# Fitting a minibinder to a mycobacterial membrane protein

How does a small protein grip a surface where greasy side chains lie among charges and exposed backbone? That was the problem posed by this site on an alanine and proline rich membrane protein from Mycobacteriaceae.

The target sequence, possibly a single domain: MWTWWQARPPRYDEATQAAAADAACAAYTQVRAGVETNTHLAPPGGDSDVTGVLAVAANARVALTGGGQYLLDILDPATPPELAAPIRQFGTKLMQFGTAATAGAPDGDPGQQALKRDLDVLDATIDRLCH

The starting minibinder, 94 residues long: DWFSSLFSDDDDDDASFFVVAELVAETHQLITSPDINEGDLETVKKLLQRIKKKNPKLFKNFLEYIVKYLKKKSKKDGKAKELLKIFEKWVKRQ

Predicted complex (target, then binder):
């Protein structure tokens, strides 16, 4: 007789897990949109305004690091692990990418290239899970 | 594909401005580094040529920005004065 000790009940019921998954996907979509928007900004003084162009680069870096941190902060414990894990990895790697750029990582930096590939894979995974 | 596409160097790509903005940011960080050397200056020239290809007007404005920066710095920094001489010679050939 192994029914009374065979399994602990799930920490969260199915409805709670589904709500957490929906919130995680919504947050991911918001962060992804913020990165897309802030990598396509036009500088306020025009494309040839050096200070404005530097501001656009700073905005993109904020979207990367701030977006990554947000995903790590909002991830509900009830989020299904198969969704939570790639979102956490994406958030961490997004912050790593933005931090290295702020620190002056050069064009073509091998670490930045590896992060781009990892983020592409993670994006494809999360997109599949959220749709 | 999505994340990498934000950094596409394709001439017709919508993401080309972000590439230009990051080139400008990278160049700015190099030229303002206290440890800048002749190798770094060669990297600056290469980055400026990439910026010129994408946006000639931005290139011209950025050259003026760098010269102005180095002139200010050269008042108290002999290294900046040396870099200004080298950079201005290069600028005249552009």
């Amino acid at each position: 007789m192994w029914t009374w000790w065979q399994a602990r009940p799930p920490r969260y019921d199915e409805a709670t897990q589904a709500a957490a998954a929906d919130a995680a996907c919504a947050a991911y979509t918001q962060v992804r949109a913020g990165v897309e928007t802030n990598t396509h900004l036009a500088p306020p003084g025009g494309d040839s305004d050096v200070t404005g162009v530097l501001a656009v680069a700073a905005n993109a870096r904020v979207a990367l690091t701030g977006g990554g941190q947000y995903l790590l902060d909002i991830l509900d414990p009830a989020t299904p692990p198969e969704l939570a894990a790639p979102i956490r990895q994406f958030g961490t790697k997004l912050m790593q990418f933005g931090t290295a750029a702020t620190a002056g990582a050069p064009d073509g930096d091998p670490g930045q290239q590896a992060l781009k590939r990892d983020l592409d894979v993670l994006d494809a995974t999360i997109d599949r899970l959220c749709h | 594909d999505w994340f990498s596409s934000l950094f596409s160097d394709d001439d017709d790509d919508d993401a080309s401005f972000f590439v230009v903005a990051e080139l400008v940011a990278e160049t700015h960080q190099l030229i303002t580094s206290p440890d800048i050397n002749e190798g770094d200056l060669e990297t600056v020239k290469k980055l400026l040529q990439r910026i010129k290809k994408k946006n000639p007007k931005l290139f011209k404005n950025f050259l003026e920005y760098i010269v102005k920066y180095l002139k200010k710095k050269s008042k108290k920094d002999g290294k900046a004065k040396e870099l200004l001489k080298i950079f201005e010679k290069w600028v005249k050939r552009q």

Every structure and binding effect here was computed, and none was measured. Each mutant was built on and compared with the best design so far, which we'll call the template.

## Phe17Leu

In the binder's second helix, Phe17 lay against target Pro43, Asp47, Val53 and Val56. Leucine left predicted binding about the same. It reached only Pro43, and binder Tyr65 left target Val50, so the ring's wider reach seemed dispensable.

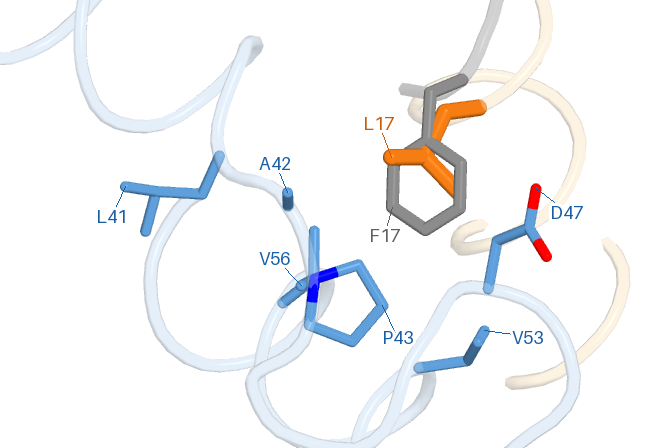
Phe17Leu, with the old side chain gray, the new one orange, and target residues including Pro43 and Val53 blue. Throughout, dashed lines are the polar contacts of just the one model drawn; the description keeps to bonds found in a majority of the models.

## Phe62Leu

In the fourth helix, Phe62 rested on target Val50. Leucine was predicted to be harmless, though no improvement. It still met Val50, although binder Tyr65 no longer did, suggesting that a smaller hydrophobic group sufficed.

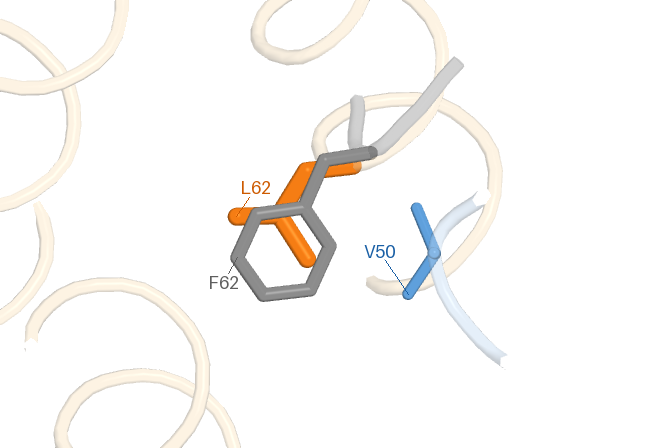
Phe62Leu beside target Val50.

## Glu26Tyr

Glu26, in the second helix, touched target Pro106 and Asp107 and hydrogen-bonded to the latter's backbone. The tyrosine mutant was a far poorer predicted binder. Its ring only grazed target Gly104, and the binder shifted, pulling its Phe17 off several partners. Perhaps the bulky ring did not fit beside this loop.

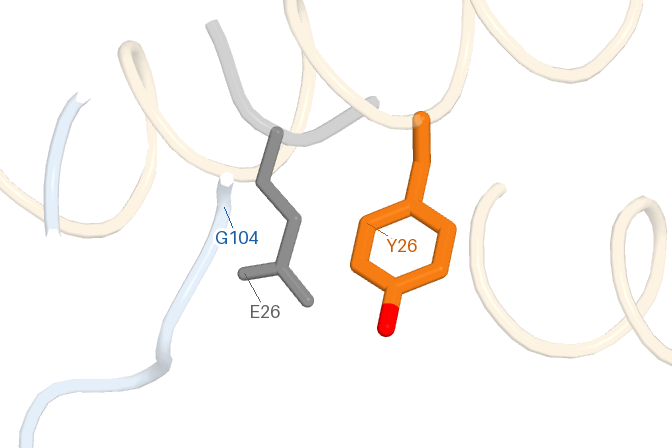
Glu26Tyr in overlay, near target Gly104.

## Glu26Lys

What about reversing the charge at that same contact with Pro106 and Asp107? The modelled interaction got weaker. Lysine found no lasting partner, despite the target's aspartate, and the binder shifted again. Glutamate's fit to the loop may have mattered more than simple charge pairing.

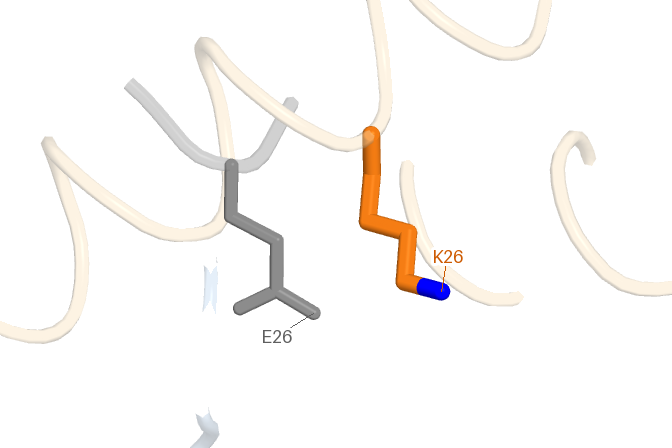
Glu26Lys, with the two binders overlaid.

## Gln29His

One turn along, Gln29 hydrogen-bonded to the backbone of target Thr102. With histidine, the design was far less likely to bind, by the model. The new residue held no stable contact, and the binder moved on the surface. A shorter, stiffer side chain probably could not reproduce glutamine's bond.

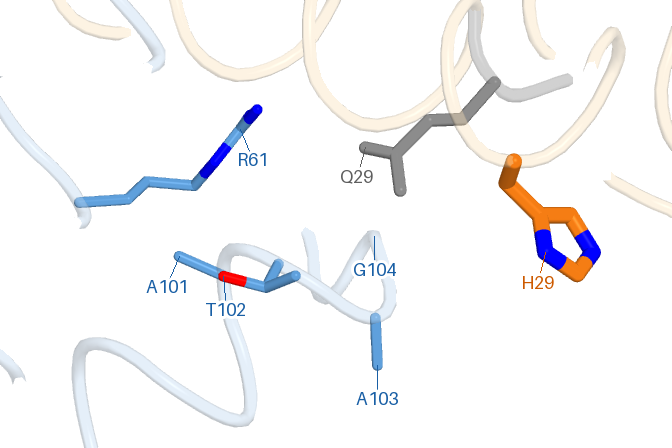
Gln29His near target Arg61 and Thr102.

## Phe62Asn

Asparagine next replaced the Phe62 ring that sat on target Val50. This mutant was predicted to bind far worse. Both Asn62 and binder Tyr65 lost touch with the valine. Since the tolerated leucine had also cost the Tyr65 contact, the likelier cause was the loss of hydrophobic character at position 62.

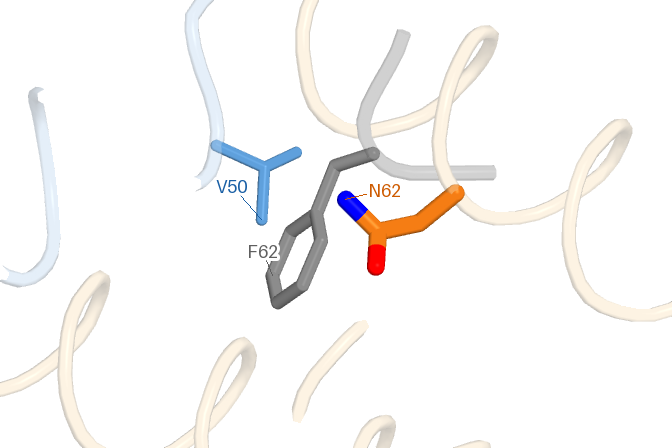
Phe62Asn beside target Val50.

## Asp1Glu

At the binder's tip, Asp1 sat near another negative charge, target Asp120. Glutamate made little difference to the modelled interaction. It brushed Asp120 and kept the charge, which may be why.

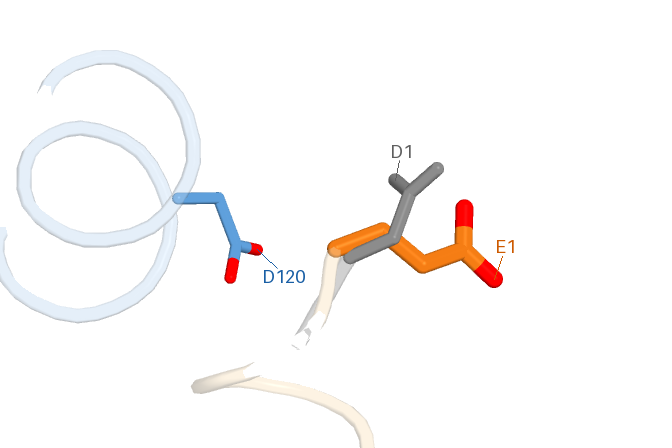
Asp1Glu beside target Asp120.

## Asp1Ser, Phe18Ile and Gln29His

Here Asp1 had neighboured target Asp120, second-helix Phe18 had leaned on Thr39 and Ala60, and Gln29 had bonded to Thr102. Mutating all three gave a far poorer predicted binder, which could not be placed reliably. Gln29His, damaging alone, was a plausible cause, but the other mutations could not be judged separately.

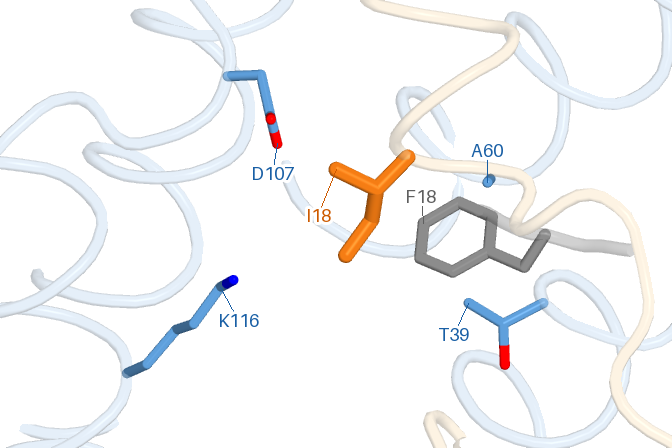
Phe18Ile in overlay, with target Thr39 and Ala60.

## Trp2Asp, Phe17Tyr and Gln29Met

Trp2, in the first helix, nestled among target Arg32, Val35, Phe90 and Asp123 and hydrogen-bonded to Glu36. Phe17 covered the target's Pro43 patch, and Gln29 held its Thr102 backbone. The modelled interaction became much weaker, with no trustworthy arrangement to inspect. Removing both a large ring and a hydrogen-bonding amide might explain it.

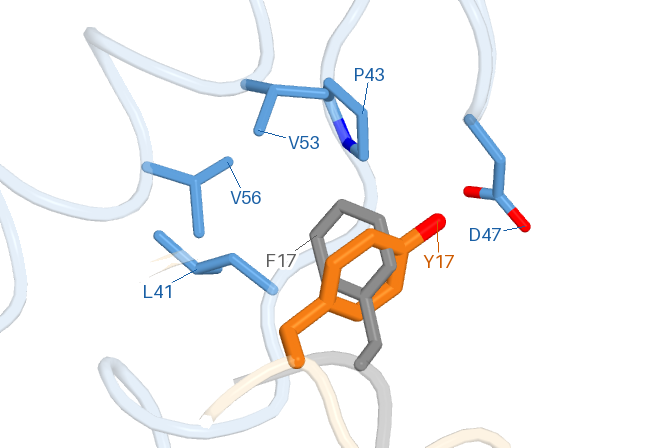
Phe17Tyr in overlay, with target Pro43, Asp47 and Val53.

## Phe3Trp, Ala21Pro and Asn61Asp

First-helix Phe3 sat among target Leu64, Leu94, Phe97, Lys116 and Leu119. Second-helix Ala21 touched target Val56 and Ala57, while fourth-helix Asn61 bonded to the backbone of target Ser48. Together, the mutations were predicted to be harmful.

Trp3 reached target Val35 and Phe90 but gave up Phe97 and Lys116. Pro21 added target Val53, and Asp61 still bonded to Ser48. Proline may have strained its helix, though no single mutation could be blamed.

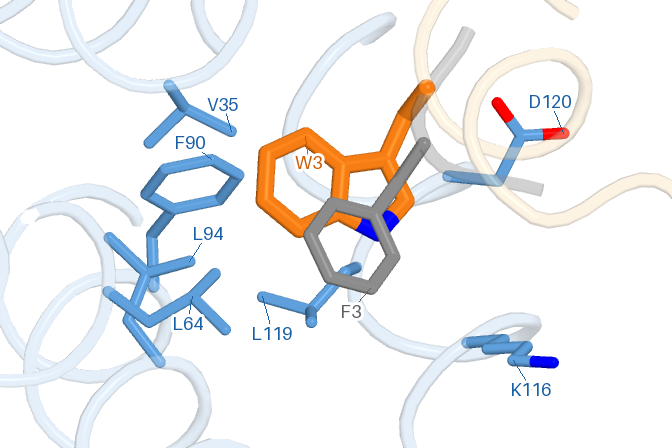
Phe3Trp among target Val35, Leu64, Phe90 and Leu94.

## Phe17Leu, Glu22Met and Arg50Lys

Besides Phe17 on the Pro43 patch, this mutant altered two salt bridges: second-helix Glu22 with target Arg61, and third-helix Arg50 with target Asp107. It was predicted to bind better, and all three mutations entered the template.

Leu17 touched only Pro43, Met22 skimmed target Ala57 and Ala101, and Lys50 had no regular partner. Binder Asn55 gained a hydrogen bond to target Ser48, while Glu26 lost its bond to Asp107. These contacts did not readily explain the gain, but the salt bridges appeared expendable in this combination.

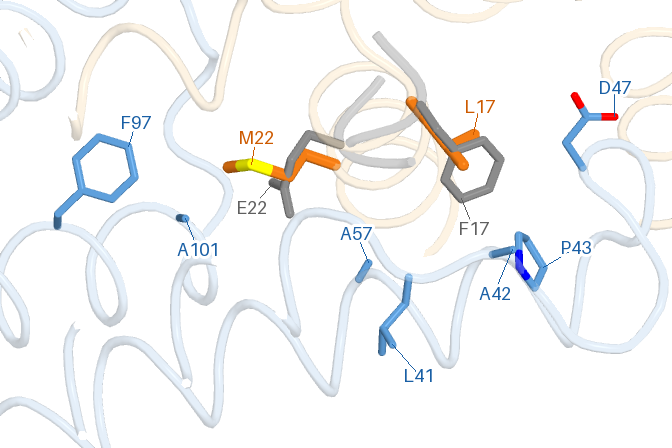
Phe17Leu and Glu22Met with target Pro43, Ala57 and Ala101.

## Trp2Tyr

In the new template, Trp2 still contacted target Arg32, Val35, Phe90 and Asp123 and bonded to Glu36. Tyrosine made binding less likely, by the model. It lay against Arg32 and Glu36 but lost that hydrogen bond and both hydrophobic partners. Binder Phe3 also traded target Leu64 and Phe97 for Phe90. The larger indole probably filled this space better.

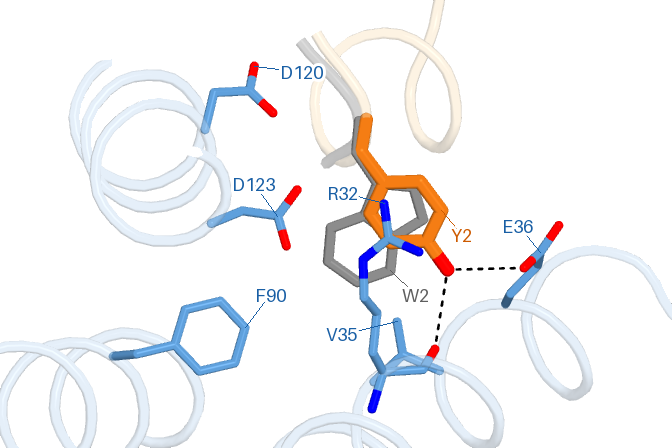
Trp2Tyr among target Arg32, Val35, Glu36 and Phe90.

## Met22Phe, Gln29Tyr and Leu58Tyr

Met22 had skimmed target Ala57 and Ala101, Gln29 had bonded to Thr102, and fourth-helix Leu58 had covered Ser48, Val50 and Val53. With three aromatic replacements, predicted binding was far worse. No dependable placement emerged, so crowding and loss of the glutamine's bond remained guesses.

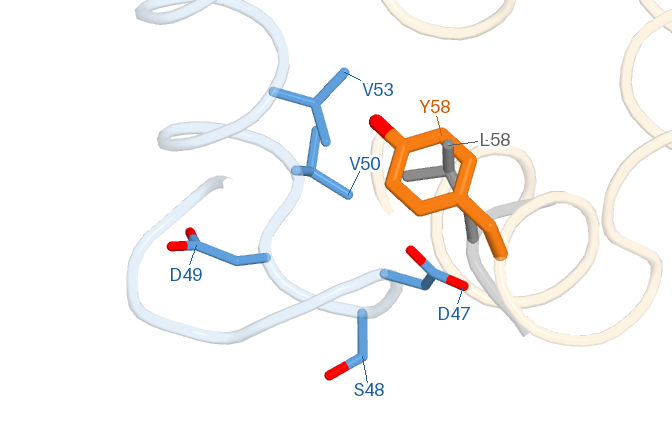
Leu58Tyr near target Ser48, Val50 and Val53.

## Asp1Thr, Phe7Pro and Asn61Glu

Asp1 lay near target Asp120, first-helix Phe7 pressed on Phe97 and Lys116, and Asn61 bonded to the Ser48 backbone. The modelled interaction weakened greatly. All three new residues made only glancing contacts, and binder Asp9 came close to the like charge of target Asp107. Proline plausibly disturbed the helix as well as removing a ring, but it was never tested alone.

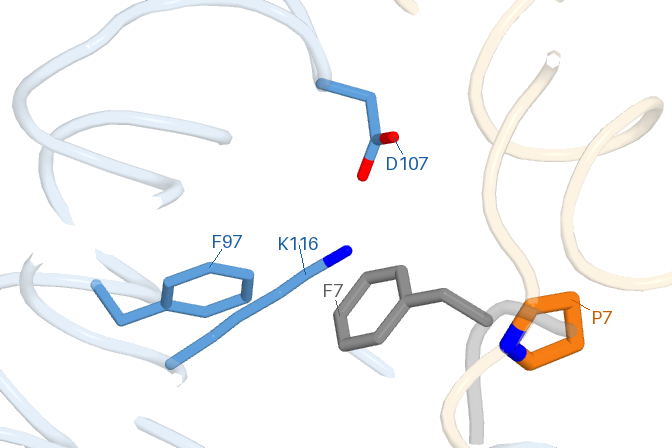
Phe7Pro near target Phe97, Asp107 and Lys116.

## Phe18Ile

Now Phe18, resting on target Thr39 and Ala60, was mutated by itself. The result was a better predicted binder, which became the template. Isoleucine kept both partners, while binder Leu6, Phe7 and Ala21 gained contacts with target Glu36, Thr39 and Val53, respectively. Although Asn55 lost its bond to target Ser48, the smaller side chain may have let the helices settle closer. Notice that this same mutation had earlier been hidden in a poor triple mutant.

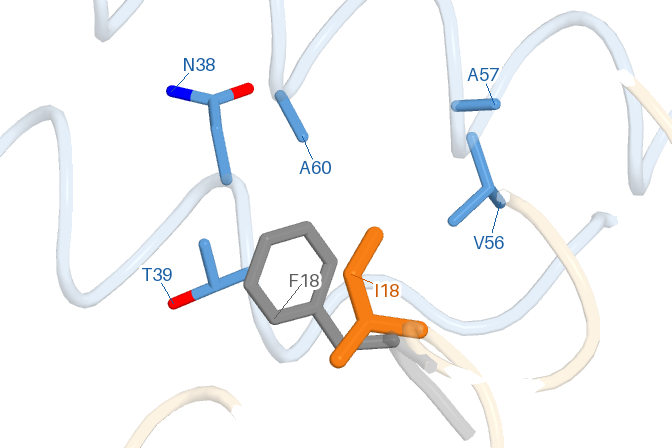
Phe18Ile beside target Thr39 and Ala60.

## Asp11Gly

Asp11, in the acidic loop after the binder's first helix, had no persistent target contact. Glycine was predicted to be neutral. It found no partner either, which probably explained the indifference.

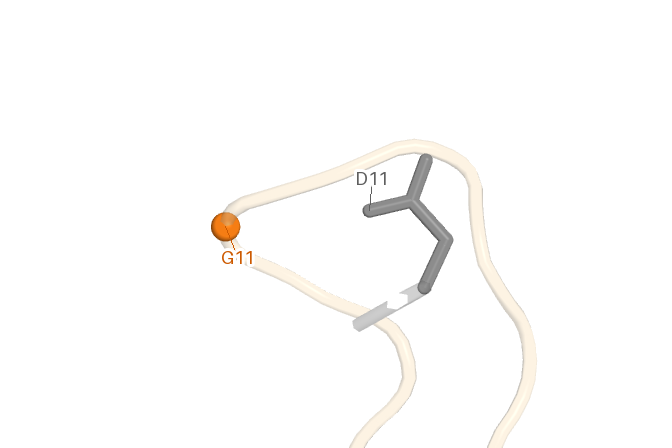
Asp11Gly, with the two binders overlaid.

## Asp13Pro

Asp13, in the same loop, likewise had no settled partner. The proline mutant was about as likely to bind as the template, by the model. It too stayed clear of the target, and the loop apparently accommodated its rigidity.

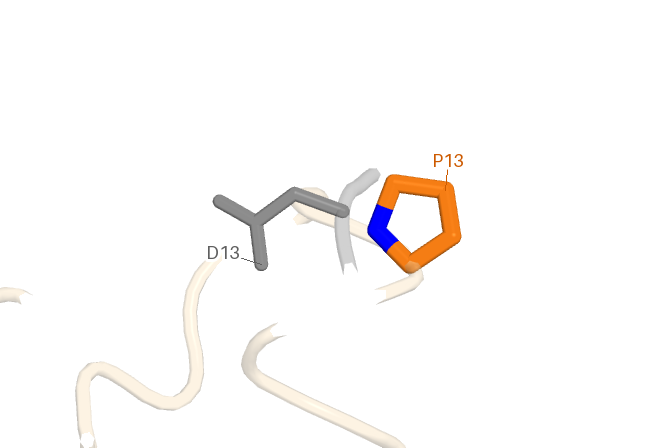
Asp13Pro in close-up.

## What this target wanted

The best design carried Phe17Leu, Phe18Ile, Glu22Met and Arg50Lys. It was a far better predicted binder than the start, with a confidently modelled interface.

Its sequence: DWFSSLFSDDDDDDASLIVVAMLVAETHQLITSPDINEGDLETVKKLLQKIKKKNPKLFKNFLEYIVKYLKKKSKKDGKAKELLKIFEKWVKRQ

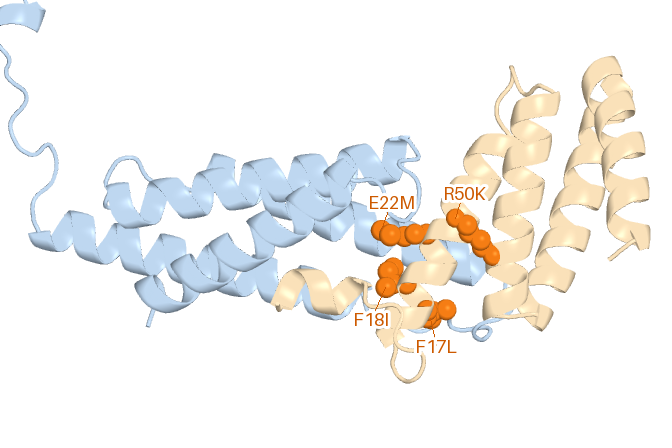
The final complex, with the target pale blue, the binder pale orange and the mutated side chains as orange spheres.

The predictions favored an aromatic first helix, with Trp2, Phe3 and Phe7 on the target's hydrophobic surface and Ser4 hydrogen-bonded to target Asp120. Of these, only Trp2 was tested alone, and tyrosine fell short. In the second helix they preferred isoleucine to phenylalanine at 18 and glutamine at 29, where it bonded to target Thr102 and, finally, Arg61. Around target Val50 they favored hydrophobic cover from binder Leu58 and either phenylalanine or leucine at 62.

They argued against asparagine at 62, histidine at 29, and tyrosine or lysine at 26, although Glu26 ended without a steady target contact. Prolines within helices were suspect, but appeared only in combinations. The two original salt bridges could be spared, and the loop mutations at 11 and 13 offered no predicted gain.